Shaping a minibinder against bacterial single-stranded DNA-binding protein

The surface this binder covers is a spread of beta strands, together with a short loop and the end of the target's C-terminal tail. Exposed hydrophobic side chains lie there among charged ones of both signs. The target is bacterial single-stranded DNA-binding protein, which protects unwound DNA during replication and repair.

Target sequence: MASFNKVILMGNLTRDPEVRTTPSGLKIAKFGLAVNRKYRTRDNELKEETTFVDIDAFGTQAETLERYCEKGSPLLVEGRLRLDQWQTSNGENRSKLSVVLENFQLMGGRSAAPESKSSEATAPKPQPSKDNTLKGDDDIPF

The binder is a helical protein of 64 residues that meets this surface mainly through its first helix.

Starting binder sequence: QDYLYYKDMFILAVKYGDFESLRELKRKGMLKQVYKGALELALVTGDYEFYSIAQSRYKYVINQ

The two are predicted to dock like this:
Amino acid sequence: MASFNKVILMGNLTRDPEVRTTPSGLKIAKFGLAVNRKYRTRDNELKEETTFVDIDAFGTQAETLERYCEKGSPLLVEGRLRLDQWQTSNGENRSKLSVVLENFQLMGGRSAAPESKSSEATAPKPQPSKDNTLKGDDDIPF
Amino acid sequence: QDYLYYKDMFILAVKYGDFESLRELKRKGMLKQVYKGALELALVTGDYEFYSIAQSRYKYVINQ
């Protein structure tokens, strides 16, 4: 029996990534992505819908997102859906659907020149050229 | 809220052999709960390799 689970989204972060670090130093980042859809009706009216999706990222991808992303940042993500189900101490059943990040691309570059950049040449550090490159899920444990 | 974080920490710790994180989960009293949740998910999704490794590493940590 064949199955396939892939999600590709492009949108804007709804908040700064919430990042936690495990005792061994692995990072876990959680954030939301707002994805807009525009279309025209038969009467030529423009309609707009926004979908909010929870994203989970791990490892070096989480580090990069923590370093370079904030609320409002544009981001292209590739991943897979994951449903978490659990029961609270009250016996209530809870569930959460999220995208486990497999690859991403930073879409920033707009305000390409904050004008005073030269004096803060805090060496845009070593953004290893691979940080924006789509890659497999080497850092994703699932 | 914290359950999902601890469950992710457990899954990562199992996959990477990170016994430090597993012991931290035990110390915080979260290990058994996230273990059961992760195993249930592994069964439903047919991830028998994860299931086997998770059982082995859980048993090692609780017997220390």

All structures and binding effects described here are computed estimates, and none has been tested by experiment. Each round makes one or more changes to the template, meaning the best design so far, and compares the result with it. The starting binder is the first template.

Round 1. The change is D18G, in the loop after the binder's first helix, where the aspartate forms a hydrogen bond with target S24. The result is a large predicted loss, and the variant has no reliable placement on the target. Glycine removes the bonding side chain and loosens the backbone, and this template apparently has nothing to compensate.

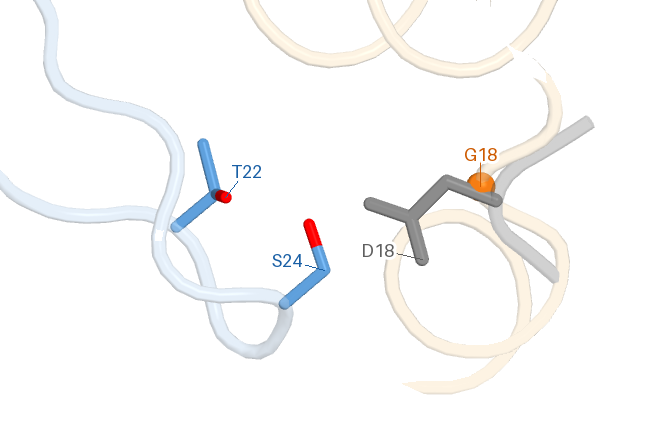
D18G is overlaid on the template's pose near target T22 and S24, with the old side chain in gray, the new residue in orange and target residues in blue. These views use one predicted model apiece and draw its polar contacts as dashes; the text counts only contacts that most of the models share.

Round 2. Y5N replaces a first-helix tyrosine that rests against target R20 and I28 and hydrogen-bonds to the backbone of target T21. The variant is predicted to bind far worse. Its position is too uncertain to assign contacts, but asparagine is probably too short to cover the surface that the ring spans.

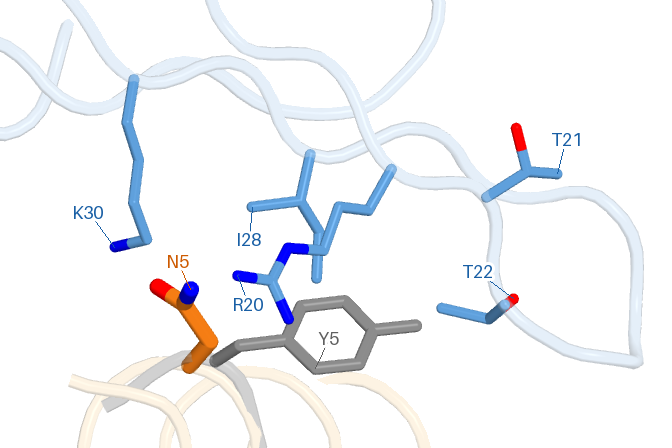
Y5N is overlaid on the template's pose beside target R20, T21 and I28.

Round 3. L4Y puts an aromatic ring in place of a first-helix leucine nestled among target D84, W86 and K96. A large predicted loss follows, with no dependable model of the complex. The space beside the tryptophan may be too tight for tyrosine.

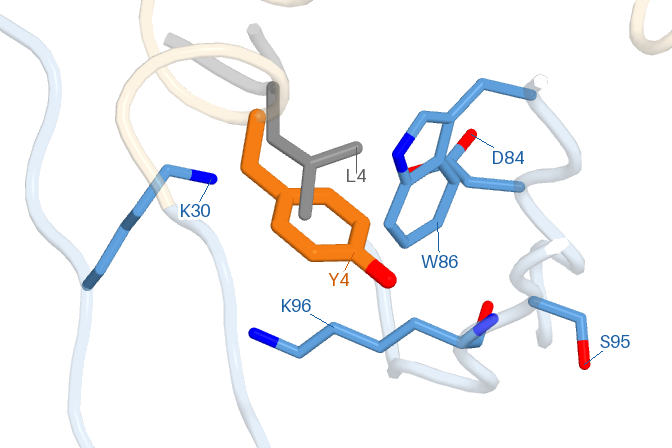
L4Y is shown among target D84, W86 and K96.

Round 4. D2Q, I11V and L12F are made together. Binder D2, just before the first helix, forms a salt bridge with target R20. Within the helix, I11 touches target F142, and L12 lies against target I28, F58 and P141. The combination is predicted to bind worse, and its placement is uncertain. The missing charge or the reshaped hydrophobic face could be responsible, but this round cannot separate them.

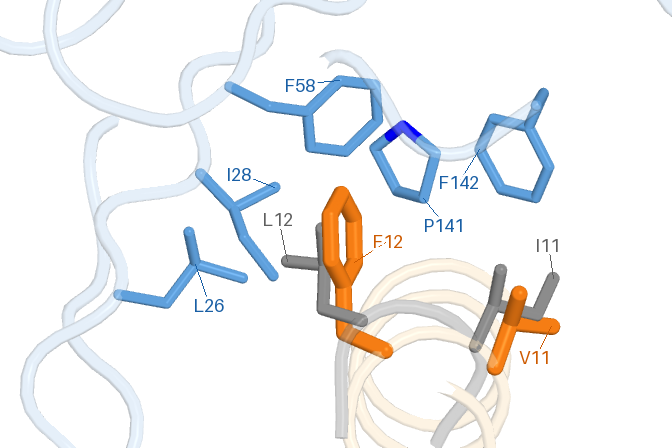
L12F and I11V appear with target I28, F58, P141 and F142.

Round 5. This round combines Y5D, Y16K and S21A. Binder Y5 contacts target R20, T21 and I28, while Y16, at the far end of the first helix, leans on target L26. S21, in the second helix, only grazes the target from T22 to S24. The predicted loss is large, and no clear binding arrangement emerges. Losing the Y5 ring is a plausible cause given round 2, though the other changes may contribute.

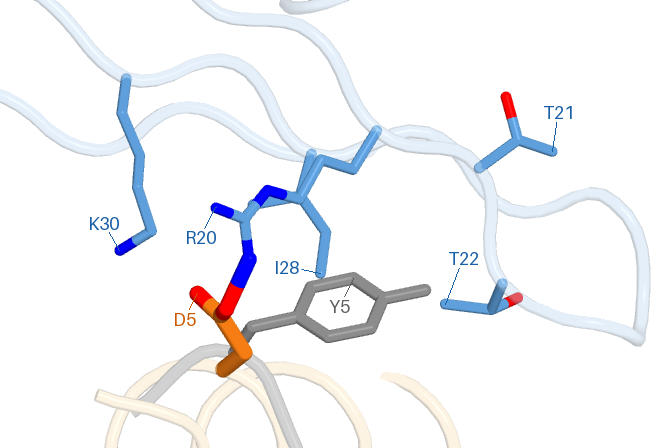
Y5D is shown beside target R20, T21 and I28.

Round 6. S21L enlarges the second-helix serine that skims target T22, P23 and S24. This design is predicted to bind far worse and cannot be placed with confidence. The binder passes close to the target loop here, so a leucine may push the two apart.

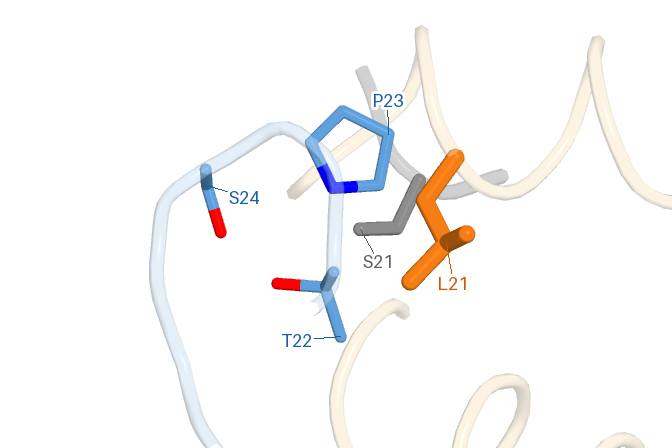
S21L is shown next to target T22, P23 and S24.

Round 7. L4I exchanges the leucine lying against target D84, W86 and K96 for its isomer. The outcome is a predicted loss. Isoleucine touches the same residues, while binder Y5 loses its hydrogen bond to the target T21 backbone. Branching nearer the backbone may shift the helix a little. Together with round 3, this suggests that the site is sensitive to shape as well as hydrophobicity.

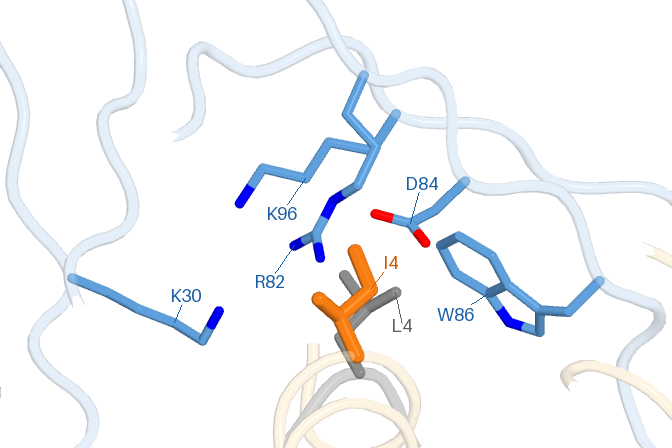
L4I appears among target D84, W86 and K96.

Round 8. K15V, Y16R and D18Y alter the end of the first helix and the following loop. Binder K15 lies along target P141 and F142 and hydrogen-bonds to the proline's backbone, Y16 touches target L26, and D18 bonds to target S24. Together they give a large predicted loss, leaving no trustworthy contacts to inspect. The binder may be losing its hold on both the target's tail and its loop, but no single change can be blamed.

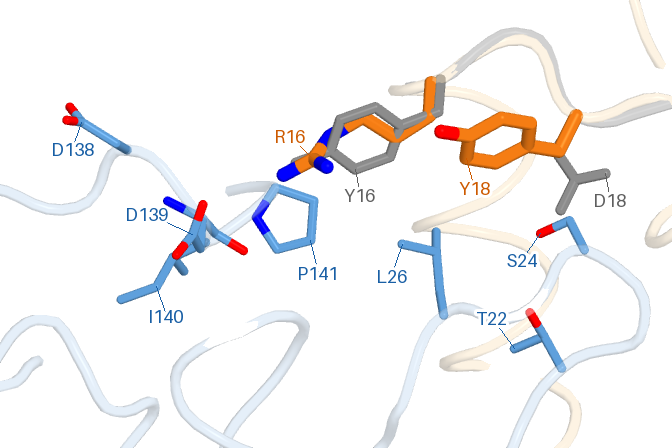
D18Y and Y16R are overlaid on the template's pose near target S24, L26 and D138 to P141.

Round 9. D2A trims the aspartate near the binder's N terminus that pairs with target R20. The variant is predicted to bind far worse, and its bound position is unresolved. Alanine cannot form the salt bridge, which probably helps secure this end of the helix. The combination in round 4 also removes that charge and also loses.

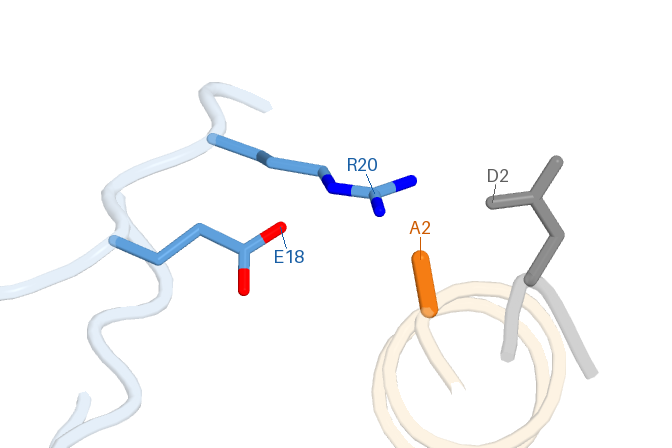
D2A is overlaid on the template's pose near target E18 and R20.

Round 10. The changes are D8S, Y16R and E20I. Binder D8, midway along the first helix, forms salt bridges with target K30 and R82, touches target F58 and sits near the like charge of target D56. Binder Y16 meets target L26, and E20 in the second helix meets target P23. A large predicted loss results, without a reliable model of the complex. The missing salt bridges are a likely cause, although their effect is not isolated.

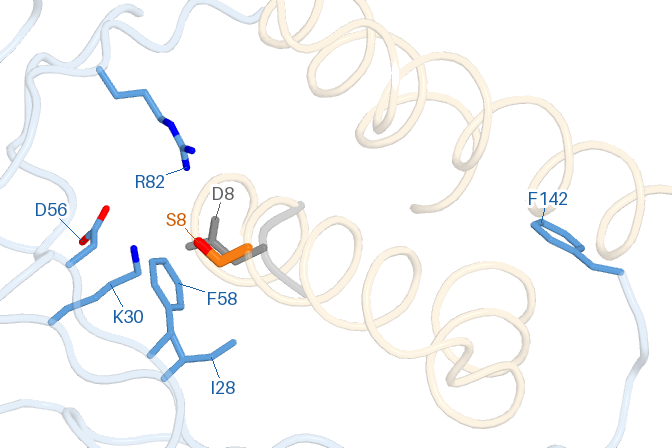
D8S is shown with target K30, D56, F58 and R82.

Round 11. Y3H substitutes histidine for the tyrosine that rests on target W86 at the start of the first helix. The design is predicted to bind worse. Where it sits is uncertain, but a smaller, more polar ring would probably cover the tryptophan less well. The starting binder is still the template.

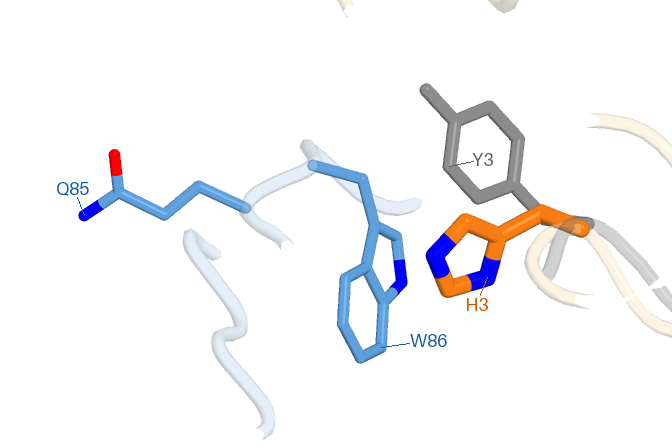
Y3H appears beside target Q85 and W86.

Round 12. Y16E places an acidic side chain where the binder's tyrosine leans on target L26. The result is a predicted gain, and the variant becomes the template. Glutamate keeps the L26 contact. Elsewhere, binder L41 comes against target R82, and binder Y5 loses its hydrogen bond to target T21. The binder may be settling a little differently, though the contacts do not clearly explain the gain. The same Y5 bond disappears in round 7, so its loss alone does not decide an outcome.

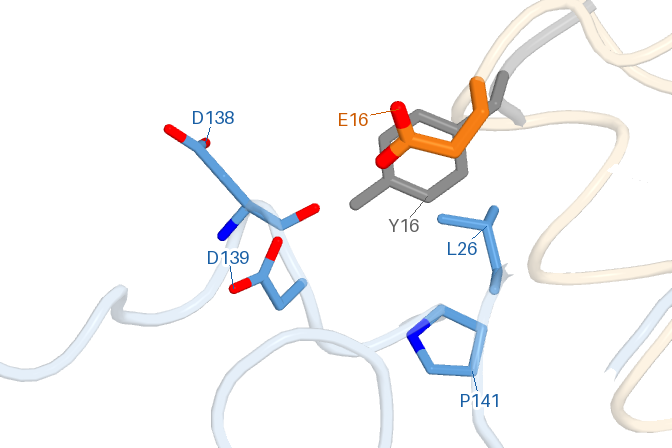
Y16E is shown with target L26, D138, D139 and P141.

Round 13. K7R changes the first-helix lysine that forms a salt bridge with target D84. Compared with the new template, this is a predicted loss. Arginine keeps the bridge but brings its charge near target R82, and binder D8 loses contact with target I28. The bulkier charged group may fit poorly beside another arginine and disturb the neighboring packing.

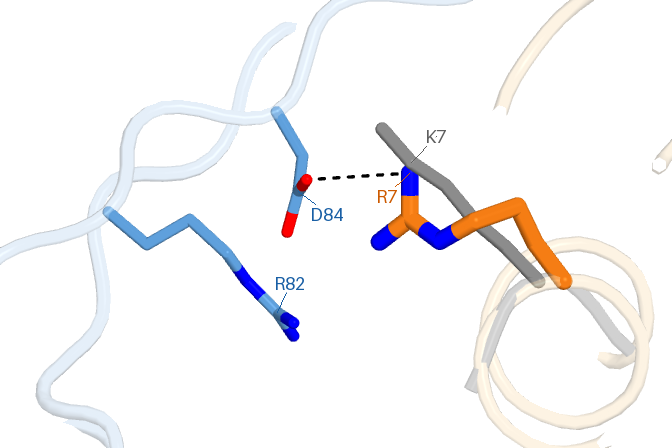
K7R appears with target R82 and D84.

Round 14. I11V, now made alone, shortens a first-helix isoleucine that in this template only brushes target R82. The variant is predicted to bind worse. Yet valine contacts target P141 and F142, and binder L12 also reaches that proline, while binder K7 moves near the like charge of target R82. Repulsion or valine's weaker preference for helices might offset the added packing, but the contacts give no firm explanation.

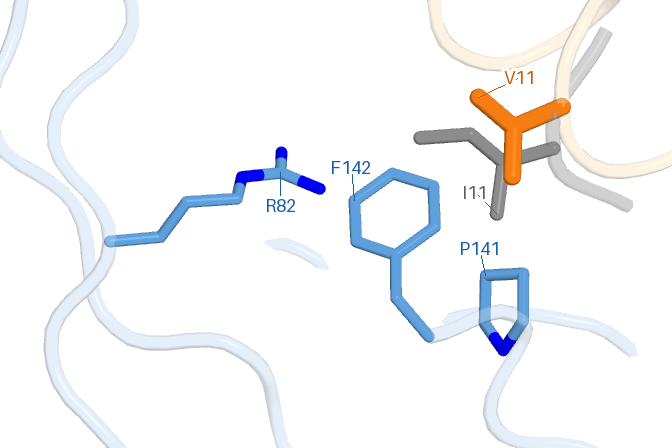
I11V is shown near target R82, P141 and F142.

Round 15. D8L puts a hydrophobic side chain of similar size in place of the aspartate that bridges target K30 and R82, touches target I28 and F58, and lies near target D56. The predicted loss is large, and no convincing bound arrangement remains. Pairing with the two positive residues appears to matter more than adding hydrophobic surface or relieving repulsion from D56, in keeping with round 10.

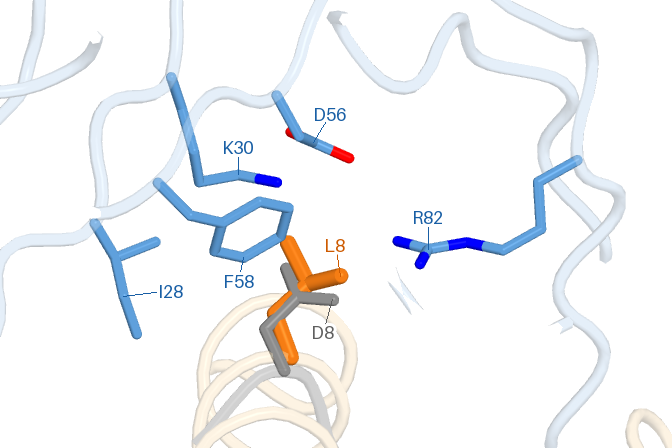
D8L appears among target I28, K30, D56, F58 and R82.

Round 16. T45E changes a threonine in the binder's third helix that has no consistent contact with the target. This design is predicted to bind better and becomes the template, carrying both Y16E and T45E. The glutamate makes only glancing contact with target R80 and R82. Attraction to these arginines is a plausible reason, since opposite charges can interact without packing tightly.

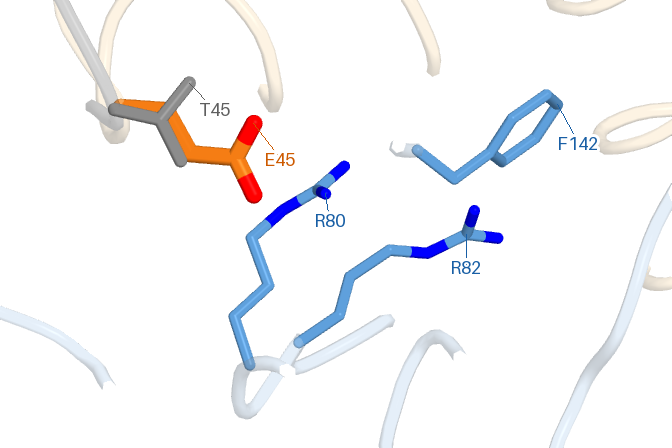
T45E is shown with target R80, R82 and F142.

Round 17. D18G is tried on the current template, where the loop aspartate still hydrogen-bonds to target S24. It brings a predicted loss. This time the complex can be modeled: glycine hardly reaches S24, and binder L12 gains contact with target I28. As in round 1, the likely cost is a hydrogen bond that goes unreplaced.

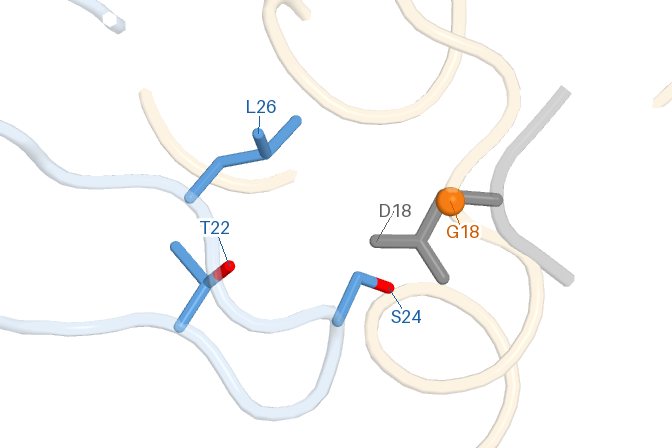
D18G appears beside target T22, S24 and L26.

Round 18. Q1D, E16Y and D18G are made together. Binder Q1, at the N terminus, has no lasting target contact, E16 rests on target L26, and D18 bonds to target S24. The combination gives a predicted gain and becomes the template. D1 still makes no steady contact, while the restored Y16 touches target L26 and hydrogen-bonds to the backbone of target D139. Binder G18 and S21 both bond to target S24 through their own backbones. Binder L12 meets target I28, and K7 lies near the like charge of target R82. Backbone bonds may now stand in for the lost aspartate. The contrast with round 17 suggests that glycine depends on one or both accompanying changes, but none earns the credit alone.

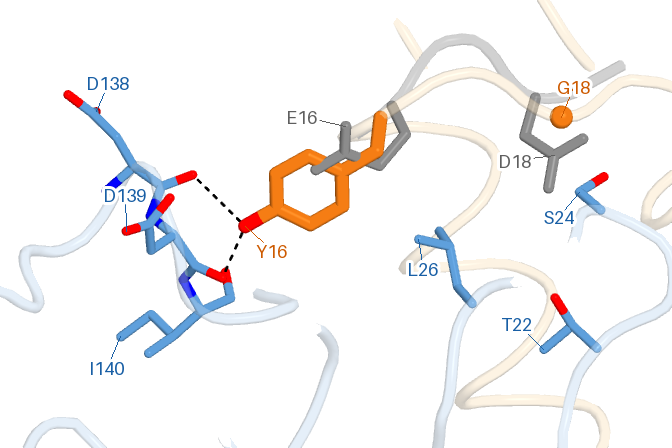
E16Y and D18G are shown with target S24, L26 and D139.

The design from round 18 is the best overall and is predicted to bind far better than the starting binder. It carries Q1D, D18G and T45E, with position 16 back to tyrosine.

Final binder sequence: DDYLYYKDMFILAVKYGGFESLRELKRKGMLKQVYKGALELALVEGDYEFYSIAQSRYKYVINQ

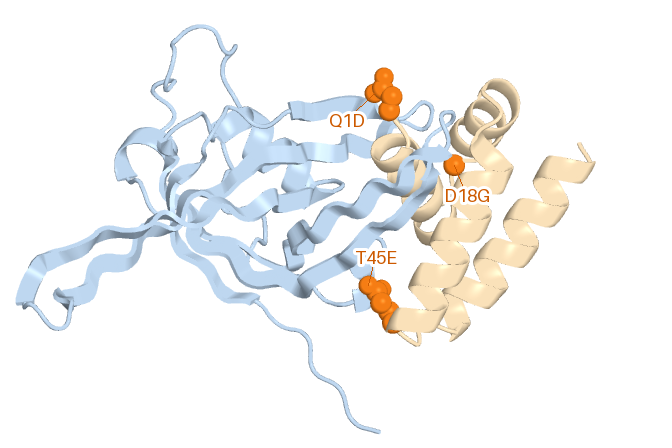
The whole final complex is shown with the target in pale blue, the binder in pale orange and the side chains that differ from the start as orange spheres.

The predictions favor a binder whose first helix matches both the target's hydrophobic patches and its charges. Binder Y3 and L4 cover target W86, and Y5 lies across target R20 and I28. Farther along, binder M9 meets target T22 and P23, L12 covers target L26, I28 and F58, and I11 and K15 contact the target's tail. The favored charges are aspartate at position 2 for target R20, lysine at 7 for target D84, and aspartate at 8 for target K30 and R82. Glutamate at 45 extends this pairing to the third helix, forming a salt bridge with target R80 in the final model.

Near target S24, the predictions favor hydrogen bonding and little bulk: serine at binder position 21, and at 18 either aspartate or a glycine whose backbone can make the bond. Position 16 can meet target L26 with glutamate or tyrosine, and is best judged together with the rest of the sequence.

The models argue against removing the acids at positions 2 and 8, shrinking the rings at 3 and 5, or putting a bulky residue at 21. Even conservative changes at 4, 7 and 11 bring predicted losses, so the first helix appears to need side chains of a particular shape as well as a particular chemistry.